The target is a chemotaxis signal transduction protein from Eggerthellaceae.

Target sequence (possibly a single domain): MRVRDQRLRWIEKLISGNQQDVHRSNALVIPSESGNMAIAFTSIEEVVSAGEMRSLAFLPPEFSGVLPRSYELVPVLDAETPGDGESSHIVIVRSGDNLLGLRFVGTPYVVNLDETKHAPLKTRCPQGFDHETLPVLDVDAIVDMLLAAGR

Starting minibinder: MRRRRKGEPLNMEEFEEVLSGYLGPEDLEAVMDFSRALESGDDEIFRRAMEKHLSAAFGDAVPSLSVSSAKRAWRILLLADYRMLLDALDN

This is the structural model for those sequences.
Amino acid sequence: MRVRDQRLRWIEKLISGNQQDVHRSNALVIPSESGNMAIAFTSIEEVVSAGEMRSLAFLPPEFSGVLPRSYELVPVLDAETPGDGESSHIVIVRSGDNLLGLRFVGTPYVVNLDETKHAPLKTRCPQGFDHETLPVLDVDAIVDMLLAAGR
Amino acid sequence: MRRRRKGEPLNMEEFEEVLSGYLGPEDLEAVMDFSRALESGDDEIFRRAMEKHLSAAFGDAVPSLSVSSAKRAWRILLLADYRMLLDALDN
């Protein structure tokens, strides 16, 4: 647990760094029940503990809550089947002016996409990929899909 | 509810009536207050909905939240999911 907490804090610091050339090819791999998925560092705003998230009864069931972040309100999607919620984290991603949180349970890690076979993932479910191919979440596509469904 | 052609959007009254079968009255009121506020385009109306429905969960943080950020979040949260549910009812 303590080693895991230090690794997550190290990842949080790496993502907050402003050395874009060094971080351009890096991605955060998060676990989910359907498999791992990666999120490019260029799409990540922040990684935070899920403890500040609030559940609201009137939210749609795929949203586990909302996270107040400074002046911003961030809707949070669950991974397909999150654990009991203990030691969970939220990776906050940005698409244009829109923020979206992805809640995960488990230990994330960092890969270099230049050194990893990967392909874009346009849904939250990483099924249908070769075991050698890392699905990389297309954040813009996910946000566009959510906004289009609401129109 | 009136008879609709497949794919025809619901008006606000029809939207409320369908959701009333899935949500209790307090939850329905929250969804409809935010949805009407968003449709109006009036930031003050949206701010009042935030104060009414988010204060129990967020307390002192609600006044510092940006209306524009909350409206963007709302478009992702509620209209997306409830419209997908209503589309499923057409099929």

All structures and outcomes are computed, with each effect coming from a comparison of predicted interfaces rather than a measurement.

## Round 1: I76L

In the presence of I76L, predicted binding appears unaffected. Binder I76, in helix 4, rests against target F63, P75, L146 and L147. Leucine keeps all of these but F63, suggesting that a similarly sized aliphatic side chain serves this hydrophobic patch about equally well. The starting design remains the parent sequence.

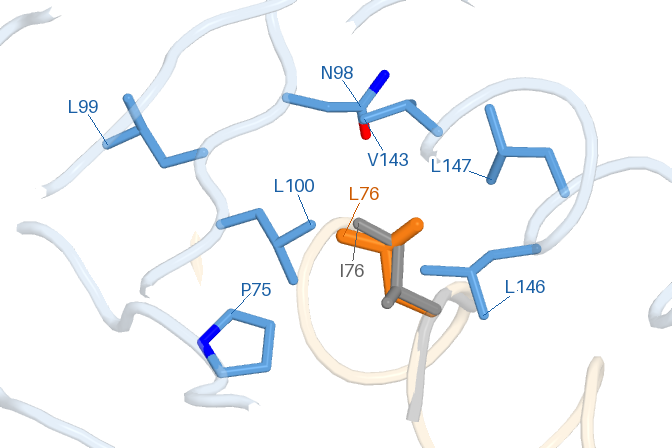
I76L near target P75, L146 and L147, with the old side chain gray, the new one orange and target residues blue. These views use one predicted model apiece and draw its polar contacts as dashes; only those that persist from model to model count as bonds in the text.

## Round 2: F58L

For F58L, the predicted call is far better. Binder F58, in helix 3, contacts target R54, L56, V66 and P68. Leucine gives up target L56, but in the adjoining binder loop, A61 now reaches target P68 and L65 reaches target E72 and L73. The smaller side chain may let that loop settle closer. F58L joins the parent sequence.

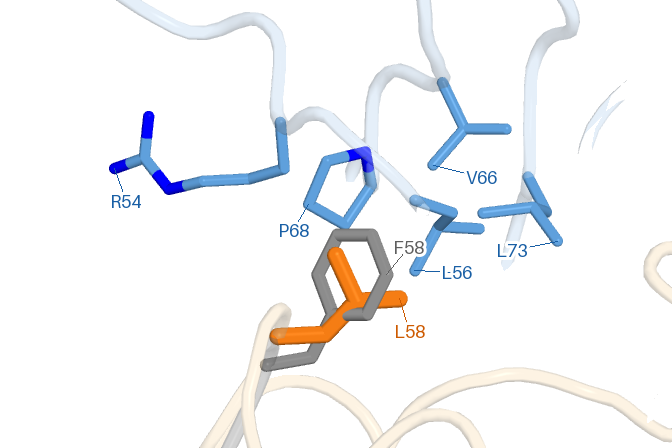
Binder F58L among target R54, L56, V66, P68 and L73.

## Round 3: L77R

In terms of predicted binding, L77R is a large step backward from the parent sequence. Binder L77, in helix 4, nestles among target L59, F63 and P75. With arginine, the binder cannot be placed reliably, plausibly because burying a charge among these nonpolar residues is costly. L77 stays.

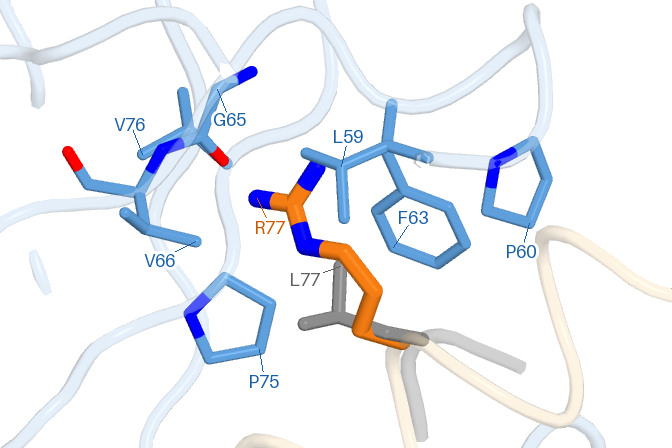
L77R laid onto the parent's pose, beside target L59, F63 and P75.

## Round 4: L65W

With L65W, modelled binding appears greatly diminished. Binder loop residue L65 lies against target P68, Y71, E72 and L73. The variant yields no trustworthy arrangement of the complex, so its contacts are unknown, but the indole ring may be too bulky for this space. L65 is retained.

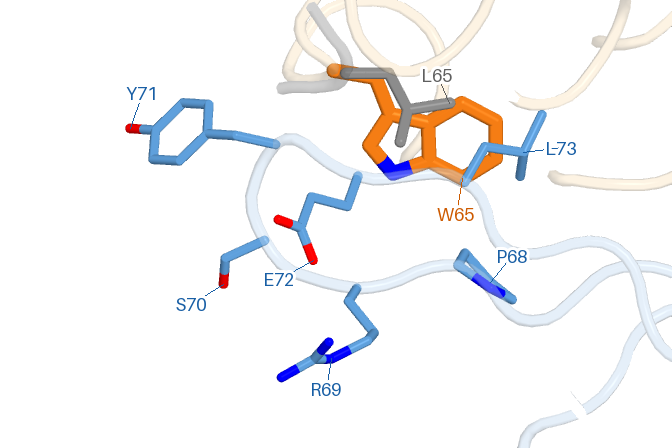
L65W beside target P68, Y71, E72 and L73.

## Round 5: F15L

The computed call on F15L is no real difference. Neither side chain makes lasting contact with the target from this helix 1 position, which fits the result. The parent sequence keeps F15.

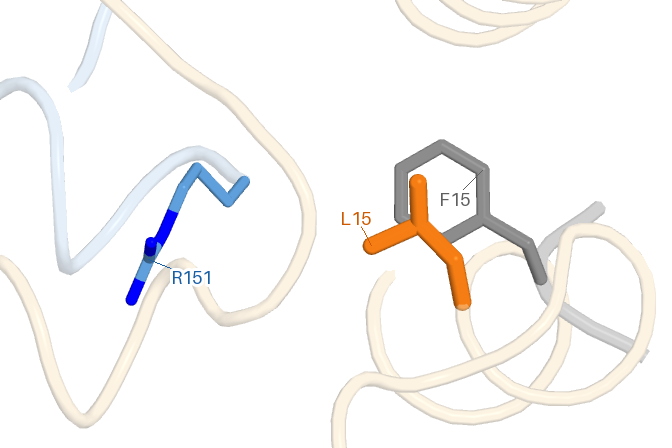
F15L shown with target R151.

## Round 6: D27L

For modelled binding, D27L is a step backward from the parent sequence. In helix 2, aspartate and leucine both touch target A57 and F58. Elsewhere, binder R83 loses its hydrogen bond to the target A149 backbone, but that also happens with F15L at no apparent cost. The contacts therefore leave the decline unexplained. D27 stays.

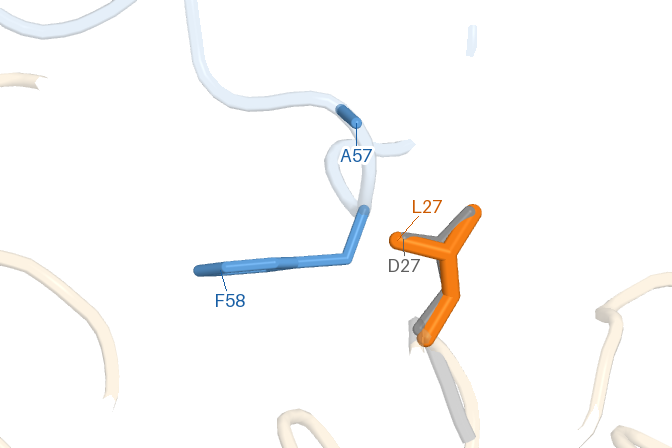
D27L next to target A57 and F58.

## Round 7: I76W

In the presence of I76W, predicted binding appears sharply diminished. Tryptophan keeps target P75, L146 and L147, loses F63, and adds N98, L99, L100 and V143. The bond from binder R83 to target A149 also disappears. Since leucine gives up target F63 harmlessly, crowding by the large ring is the likelier cause, despite its wider reach. I76 is retained.

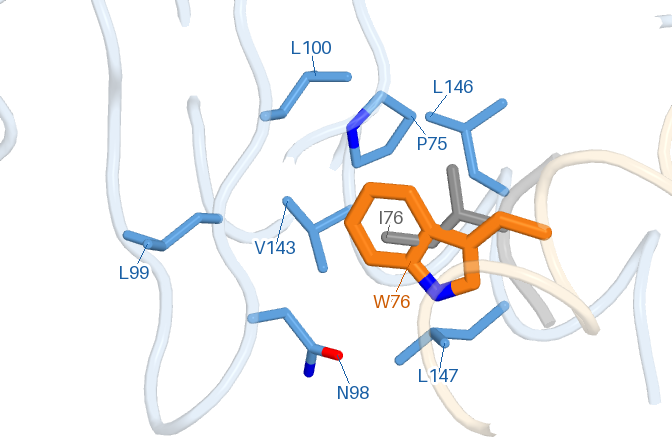
I76W among target P75, N98, L99, L100, V143, L146 and L147.

## Round 8: R83N

For R83N, the predicted call is about the same. Binder R83, in helix 4, touches target A149 and hydrogen-bonds to its backbone. The neutral amide of asparagine does both too, so the positive charge seems unnecessary. The parent sequence is unchanged.

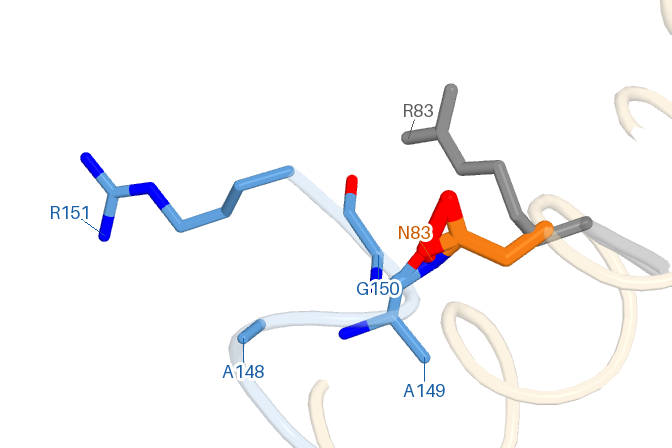
R83N alongside target A148, A149, G150 and R151.

## Round 9: R83L

In terms of computed binding, R83L is neither a gain nor a loss relative to the parent sequence. The leucine side chain cannot hydrogen-bond to target A149 and only grazes target G150. That bond, near the end of the target chain, thus seems to contribute little. R83 stays.

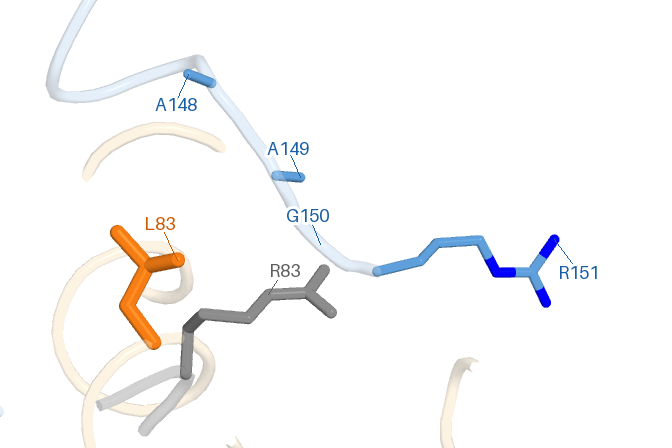
R83L near target A149 and G150.

## Round 10: L79A

With L79A, predicted binding appears enhanced. Binder L79, in helix 4, leans on target G150, whereas alanine meets target L147 and A149. Binder L77 and A80 both gain contact with target P60, while binder R83 loses its bond to target A149. A short side chain probably lets the helix sit more snugly. L79A enters the parent sequence alongside F58L.

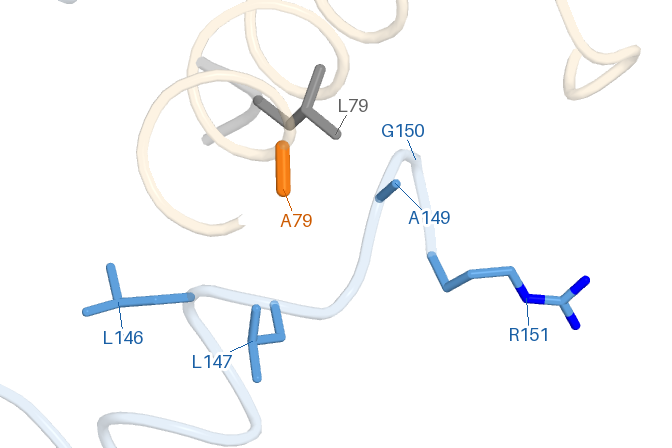
L79A beside target L147, A149 and G150.

## Round 11: Y82Q

The modelled call on Y82Q is better. Binder Y82, in helix 4, only brushes target A149 and G150, while glutamine settles against A149. Earlier in the helix, binder W74 picks up target L59. A slimmer, flexible polar side chain may suit the target's tail better than a rigid ring. The parent sequence now carries F58L+L79A+Y82Q.

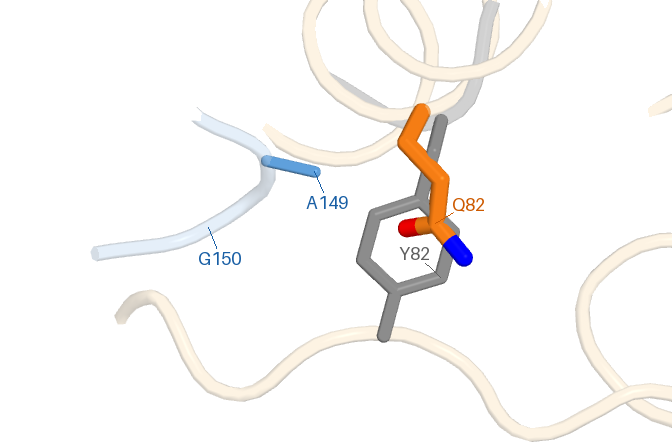
Y82Q next to target A149 and G150.

## Round 12: S69R

For predicted binding, S69R is neither a gain nor a loss. Binder S69, in helix 4, touches target E72 and hydrogen-bonds to the target L73 backbone. Arginine trades that bond for contact with target Y71 and a salt bridge to E72, but approaches the positive target R94. Binder L65 also loses target P68. These effects may cancel, and S69 stays.

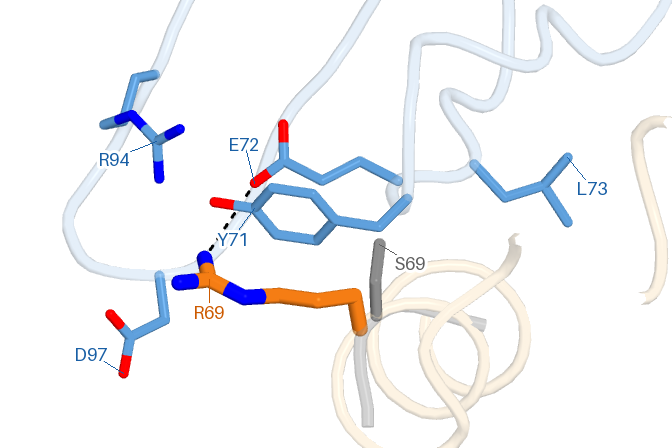
S69R among target Y71, E72, L73 and R94.

## Round 13: A79S

In the presence of A79S, computed binding appears unaffected. Serine still touches target L147, loses A149, and hydrogen-bonds to the target backbone at L147 and G150. The new bonds may only repay the cost of stripping water from the hydroxyl. The parent sequence keeps A79.

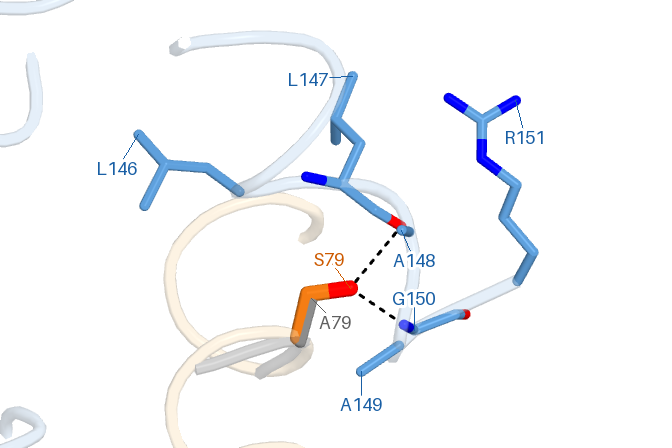
A79S near target L147, A149 and G150.

## Round 14: A79T

For A79T, the predicted call is no real difference. Threonine adds target A148 to alanine's contacts, while binder Q82 loses target A149. Alanine, serine and threonine perform alike, so small size seems to matter more than polarity here. A79 is retained.

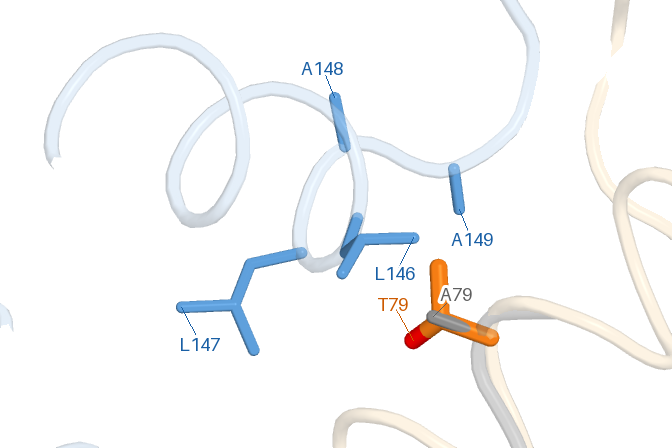
A79T beside target L147, A148 and A149.

## Round 15: W74F

In terms of modelled binding, W74F is about level with the parent sequence. Binder W74, in helix 4, lies against target F58 and L59. Phenylalanine holds target F58 and swaps L59 for L73, so the larger ring seems dispensable. The substitution is not adopted.

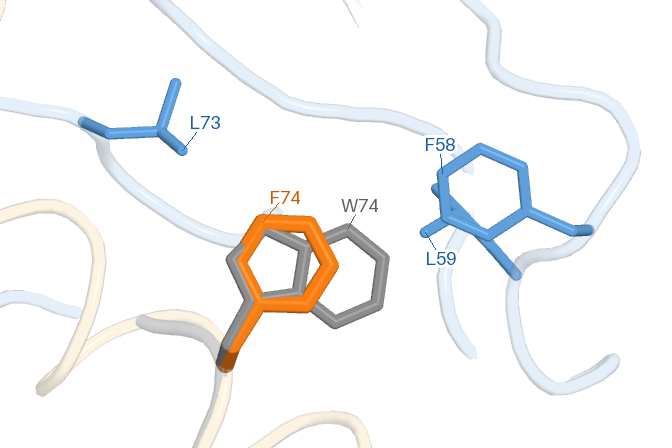
W74F with target F58, L59 and L73.

## Round 16: W74Y

With W74Y, predicted binding appears unaffected. Tyrosine loses target F58 and L59 and finds no consistent replacement. This suggests that position 74 adds little, even when it touches the target. W74 stays.

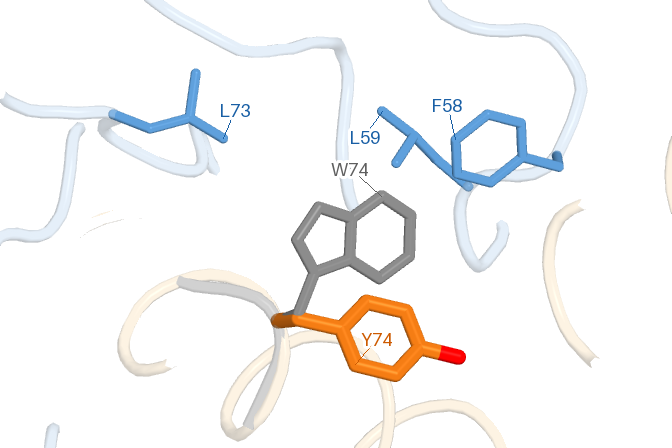
W74Y shown with target F58, L59 and L73.

## Round 17: S69E

The computed call on S69E is about the same. Glutamate touches target Y71 and the like-charged E72, and lacks serine's bond to target L73. Binder L65 loses target P68 and E72, and binder W74 loses target L59. The contacts do not explain why this costs so little, but with arginine also tolerated, charge seems unimportant here. S69 is retained.

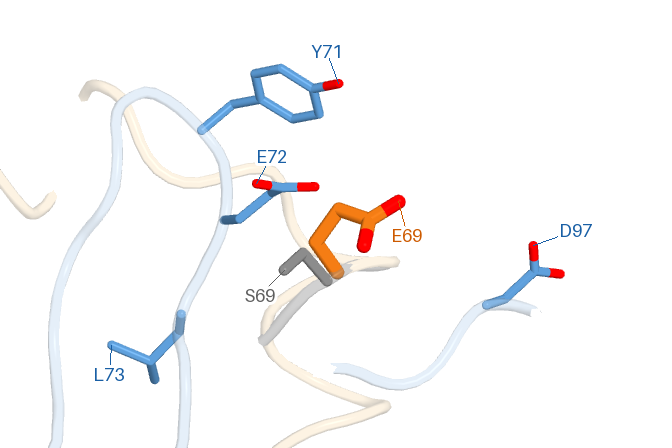
S69E near target Y71, E72, L73 and D97.

## Overall best design

The best variant is F58L+L79A+Y82Q. It has a confidently modelled interface and is predicted to bind far better than the starting design.

Final sequence: MRRRRKGEPLNMEEFEEVLSGYLGPEDLEAVMDFSRALESGDDEIFRRAMEKHLSAALGDAVPSLSVSSAKRAWRILLAADQRMLLDALDN

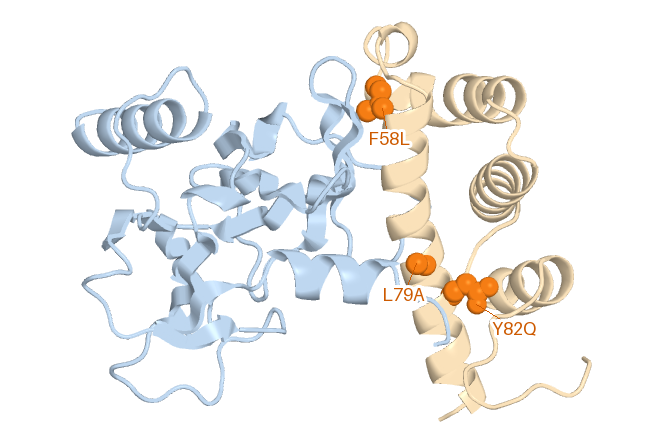
The whole final complex, with the target pale blue, the binder pale orange and the F58L+L79A+Y82Q side chains as orange spheres.

## What the target wants from a binder

The predictions favor medium-sized aliphatic side chains at the heart of the interface. Binder I76 (or leucine) and L77 cover the hydrophobic surface formed by target L59, F63, P75, L146 and L147. Binder L58 and L65 flank target P68, and both fare far better than the aromatic alternatives tried. Binder A30, V31 and F34 gather around target F58, and binder S66 and R72 hydrogen-bond to the backbones of target Y71 and D97, respectively, though no substitution tests their importance.

Facing the target's tail, the predictions favor a small residue at binder position 79 and glutamine over tyrosine at 82. Binder positions 15, 69, 74 and 83 tolerate every replacement tried, and an added salt bridge or hydrogen bond does not guarantee a predicted gain. The binder choices to avoid are tryptophan at 65 or 76, phenylalanine at 58, arginine at 77, and leucine at 27 or 79.